Researcher: The target is a DUF4878 domain-containing protein from Bacteroidales: MKRMRFIMLLTAFCFLATGCNKGESLEEIEARAGNTAVEYYKLLLAENYEDFVNGMLGGDSLPPVYKEQMVANAAMFVKQQVDEHKGIKEITLSSCKADTANHTADAFLYLHFADSQKEVVNVPLVERNGVWYMK

The starting design is an 86-residue minibinder: MPKIVESRAWRFGDSIFVYVKLDDGSELLVILDGDGHIAIFRKEKDGELFEPVYSSASPPPDELFPFIMRLARKAEKVKEVKLPRR

Where do they meet?

Modeller: Mostly along their strands. Binder W10, F12 and F17 cover the target stretch from L93 to K97, while binder L29, I31 and F41 lie over target F108, Y110 and V120. Binder residues 48 to 51 run beside target E119 to V121 and reach F77 on a helix. All structures and outcomes here are computed, with effects inferred by comparing modelled interfaces rather than measured.

Researcher: With that design as the reference, what does E51R do?

Modeller: Binder E51, on strand 5, rests against target E119, another negative residue. The substitution is expected to enhance affinity. R51 forms salt bridges with target E84 and E119, probably turning repulsion into attraction. This variant becomes the reference.

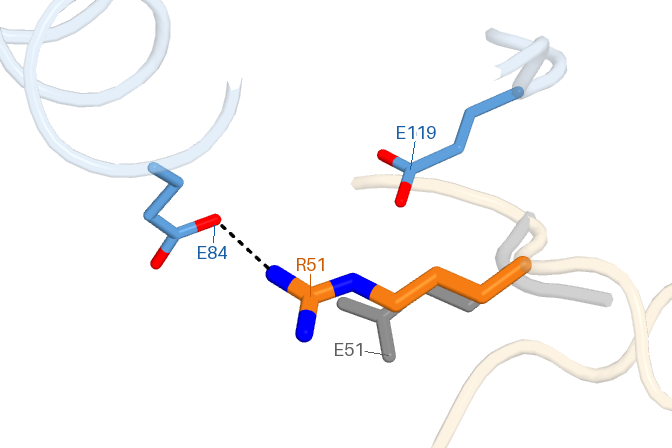
E51R, with the old side chain in gray, the new one in orange, and target E84 and E119 in blue. Dashes in these pictures mark polar contacts in a single prediction; a bond that most other predictions lack is treated as absent in the text.

Researcher: What about R8E/F17L/K79G?

Modeller: On the binder, strand 1's R8 pairs with target D106, strand 2's F17 covers target S94 and S95, and loop residue K79 has no stable contact. Predicted affinity decreases sharply, and no reliable pose emerges. A glutamate facing D106 may be repelled, though the substitutions cannot be separated here.

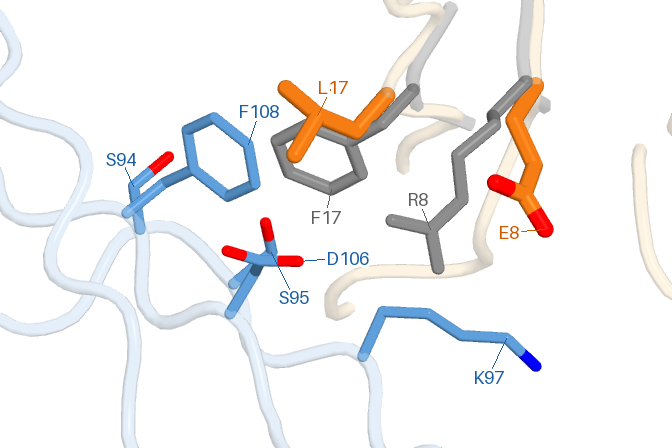
F17L and R8E overlaid on the reference pose, with target S94, S95, K97 and D106.

Researcher: And R8Q alone?

Modeller: This neutralizes the residue paired with target D106. It is predicted to destabilize the complex greatly. Q8 finds no lasting partner and the binder shifts, suggesting that the salt bridge helps position it.

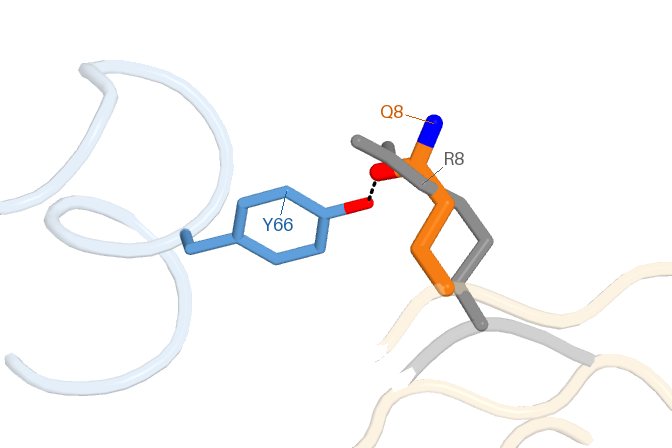
R8Q, with the earlier binder overlaid on the new pose and target Y66 shown.

Researcher: How does I31L/L49G/R51K fare?

Modeller: Binder I31, on strand 3, touches target Y110. Loop residue L49 nestles among target F77, L111, E119 and V121, and R51 bridges the two target glutamates. The variant is expected to reduce affinity severely, and its placement is uncertain. Glycine removes L49's hydrophobic side chain, a plausible cause, but the other changes may contribute.

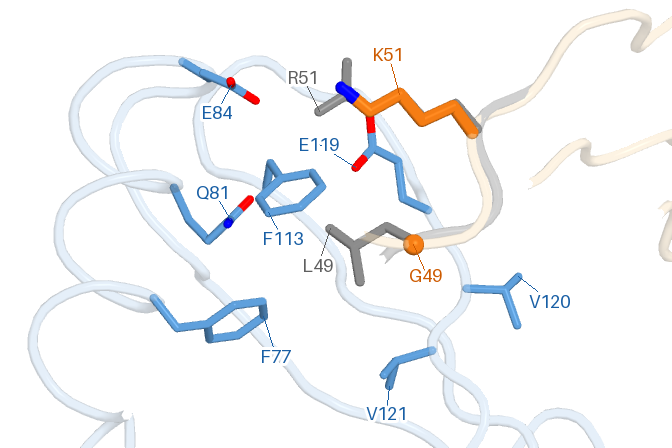
L49G and R51K on the reference pose, with target F77, E84, E119 and V121.

Researcher: What happens with H37D/F41Y/K79G?

Modeller: On binder strand 4, F41 leans on target V120, while H37, like K79, has no consistent contact. Predicted affinity increases, and all three substitutions are carried into the reference. Y41 still meets V120, and neither D37 nor G79 engages the target steadily, so the contacts do not explain the gain.

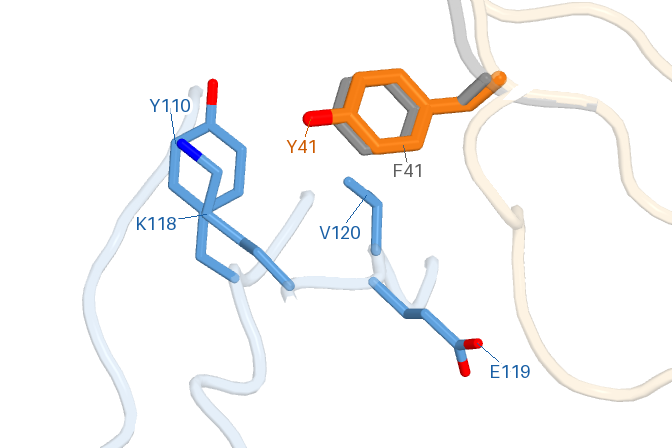
F41Y beside target Y110, K118, E119 and V120.

Researcher: And R8H/F50Y/R51E?

Modeller: Binder R8 now touches target K97 as well as D106. F50, on strand 5, lies against target V120 and shares a backbone hydrogen bond with it, while R51 pairs with target E84 and E119. The combination is predicted to destabilize the complex badly, leaving no dependable pose. Disrupting both arginines' salt bridges could account for that.

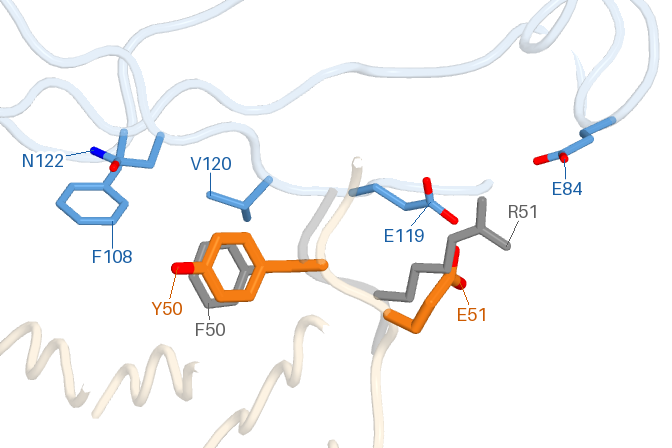
F50Y and R51E on the reference pose, with target E84, F108, E119 and V120.

Researcher: What does R51E do by itself?

Modeller: It restores the starting residue where arginine bridges target E84 and E119. Predicted affinity decreases steeply, and the binder cannot be placed with confidence. Repulsion among the glutamates is the likely reason, and it could suffice to explain the previous variant.

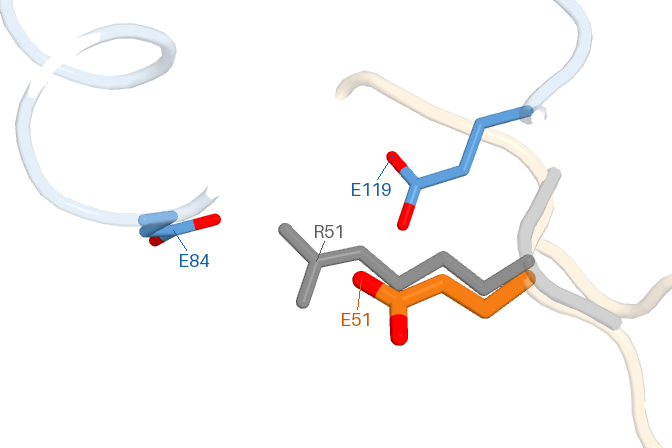
R51E on the reference pose, with target E84 and E119.

Researcher: How about Y41W?

Modeller: Binder Y41 sits against target V120. Tryptophan is expected to reduce affinity greatly. There is no trustworthy pose to inspect, but its double ring may be too bulky for a space that accepts phenylalanine or tyrosine.

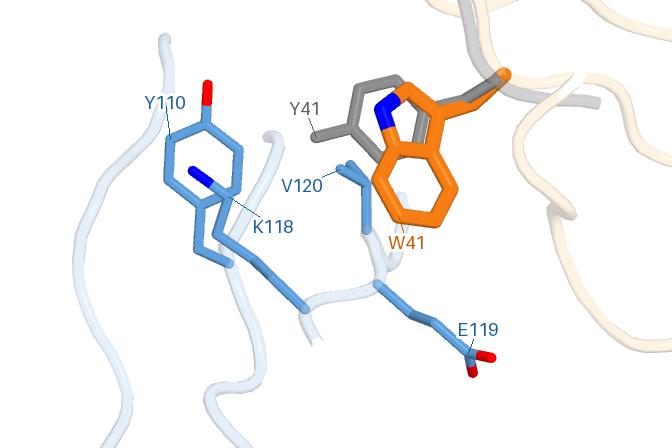
Y41W on the reference pose, with target Y110, K118, E119 and V120.

Researcher: And R51M?

Modeller: Binder R51 both rests on target E119 and pairs with its charge and that of E84. With methionine, predicted affinity decreases by a wide margin. M51 still lies against E119, but the salt bridges are gone. Avoiding repulsion is apparently not enough, and the positive charge itself seems to matter.

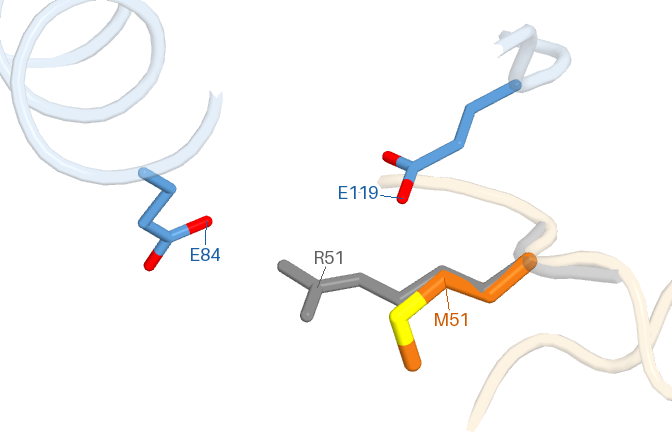
R51M beside target E84 and E119.

Researcher: What comes of Y41R/E48R/L49F?

Modeller: Binder Y41 contacts target V120, loop residue E48 grazes target F77 and V121, and L49 fills the patch around target F77 and L111. This variant is predicted to destabilize the complex strongly. Yet R41 hydrogen-bonds to the target's K118 backbone, R48 settles on F77, and F49 additionally reaches target Q81. Binder F50 gains target F108, while binder F17 loses target S94. These contacts offer no clear explanation, and show that adding interactions need not improve a design.

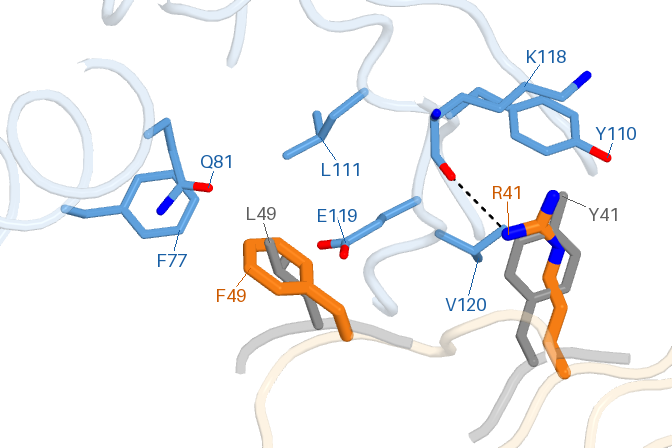
L49F and Y41R with target F77, Q81, L111, K118 and V120.

Researcher: What about F12Y/F17H/F50I?

Modeller: Binder F12, on strand 1, spans target L93 to C96, F17 covers target S94 and S95, and F50 adjoins target V120. Predicted affinity decreases drastically, with no convincing arrangement of the pair. More polar rings or a branched isoleucine may fit these surfaces poorly, but no single substitution can be blamed.

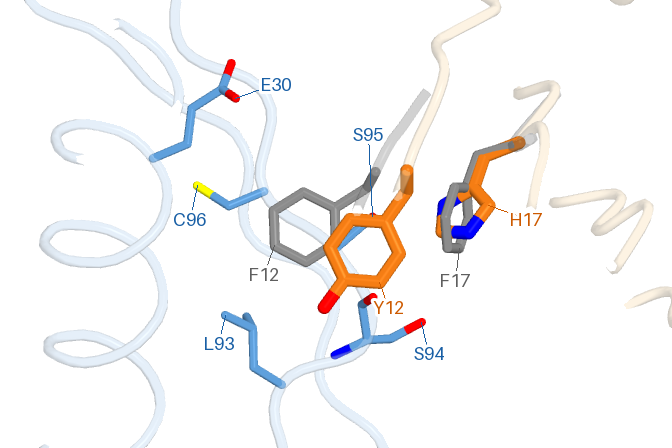
F12Y and F17H on the reference pose, with target E30 and L93 to C96.

Researcher: And R8E/F12M/E48V?

Modeller: Binder R8 engages target D106 and K97, F12 lies along target L93 to C96, and E48 brushes target F77 and V121. The variant is expected to reduce affinity. E8 forms a salt bridge with K97 instead, M12 only skims target E30 and S94 to C96, and V48 remains peripheral. The new charge pair might explain why the loss is milder than in the other position 8 variants, although R8E/F17L/K79G carries the same glutamate and fares much worse than its reference.

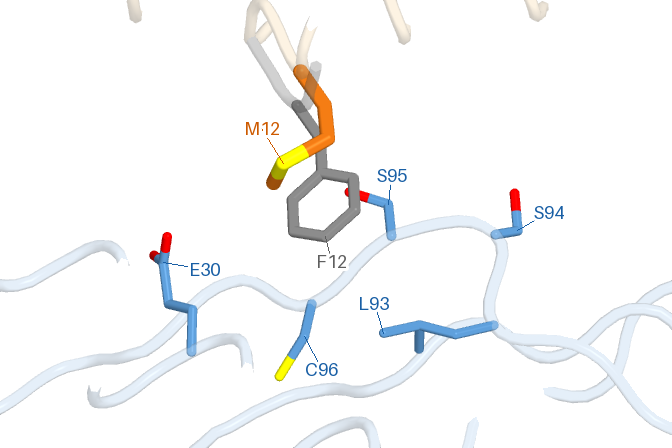
F12M beside target E30 and L93 to C96.

Researcher: What does L49V do?

Modeller: Binder L49 reaches target F77, L111, E119 and V121. Valine is predicted to destabilize the complex. It retains only F77, and elsewhere binder E80 loses its salt bridge to target K97. Although hydrophobic, valine is probably too short to fill the patch.

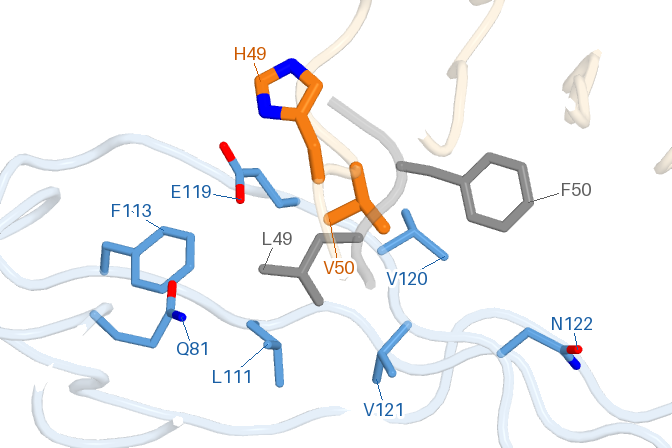
L49H and F50V on the reference pose, with target L111, E119, V120 and V121.



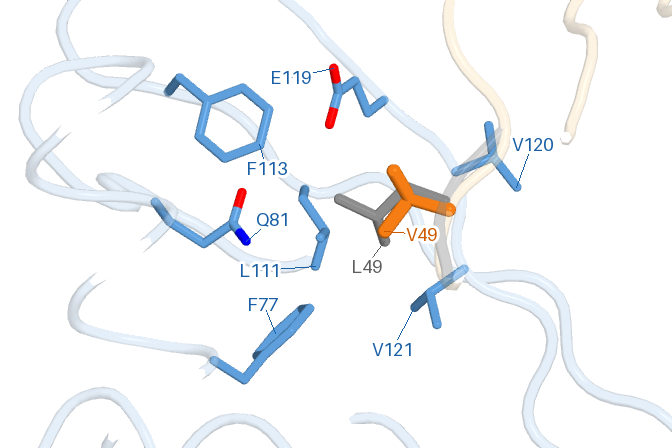
L49V with target F77, L111, E119 and V121.

Researcher: What of L49H/F50V/R51A, which comes just before L49V and starts from the same reference?

Modeller: It replaces consecutive binder residues that meet the target's F77 patch, V120 and acidic pair, respectively. Predicted affinity decreases sharply, and the pose is unresolved. Hydrophobic packing and charge pairing probably suffer together.

Researcher: How does F17Y/L29N/P52R fare?

Modeller: Binder F17 covers target S94 and S95, L29 on strand 3 meets target F108 and V120, and P52 on strand 5 lightly contacts target K118 and E119. The set is expected to reduce affinity severely, and yields no reliable pose. A polar asparagine against hydrophobic residues is one possible cause.

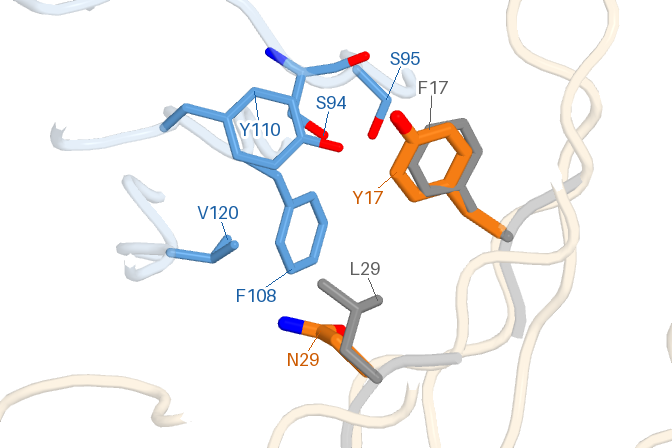
L29N and F17Y on the reference pose, with target S94, S95, F108 and V120.

Researcher: And L29F/P52G/E80Y?

Modeller: Binder L29 rests on target F108 and V120, P52 skims target K118 and E119, and E80, on strand 6, pairs with target K97. This is predicted to destabilize the complex greatly, leaving the binder's position unclear. Crowding at 29, a looser backbone at 52 or the missing charge at 80 could each contribute.

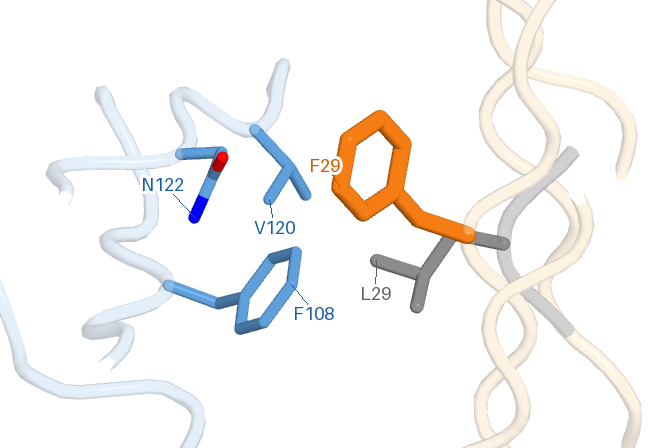
L29F on the reference pose, with target F108, V120 and N122.

Researcher: What about F50M?

Modeller: Binder F50 holds target V120 through packing and a backbone hydrogen bond. Predicted affinity decreases. M50 keeps both interactions and reaches target F108, as does binder Y19, but binder L29 loses V120. The rigid ring may organize this cluster better than flexible methionine does.

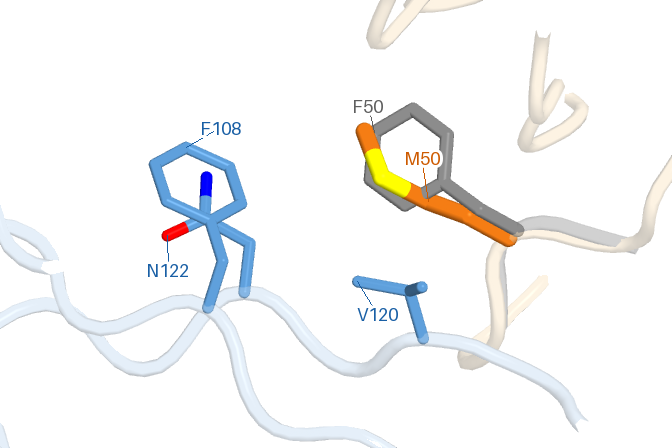
F50M beside target F108, V120 and N122.

Researcher: Which design is best overall?

Modeller: H37D/F41Y/E51R/K79G, which is expected to enhance affinity greatly over the start: MPKIVESRAWRFGDSIFVYVKLDDGSELLVILDGDGDIAIYRKEKDGELFRPVYSSASPPPDELFPFIMRLARKAEKVGEVKLPRR

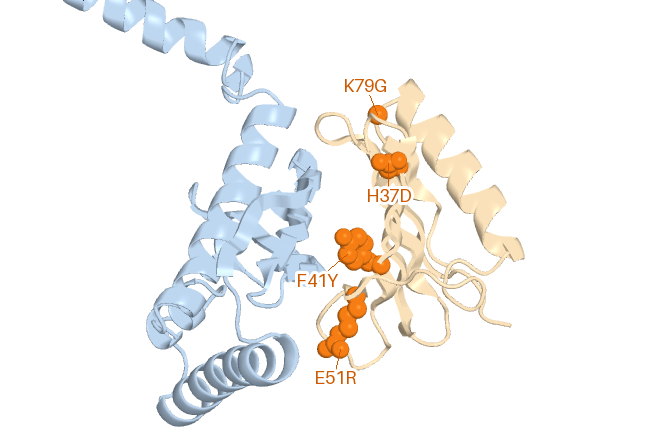
The final complex, with the target in pale blue, the binder in pale orange and the substituted side chains as orange spheres.

Researcher: What does this target want from a binder?

Modeller: The predictions favor a hydrophobic center flanked by complementary charges. Arginine at binder 51 suits target E84 and E119, and arginine at 8 suits target D106. Leucine at 49 fills the patch around target F77, L111 and V121. Against target V120, they favor a single aromatic ring at 41 and phenylalanine at 50, with its backbone hydrogen bond.

The best design also keeps binder W10, hydrogen-bonded to target S95, the nonpolar F12, F17, L29 and I31, and E80 opposite target K97, although no variant isolates their contributions. The predictions argue against neutralizing either arginine, placing an acid at 51, shortening 49, enlarging 41 to tryptophan or exchanging the ring at 50 for methionine.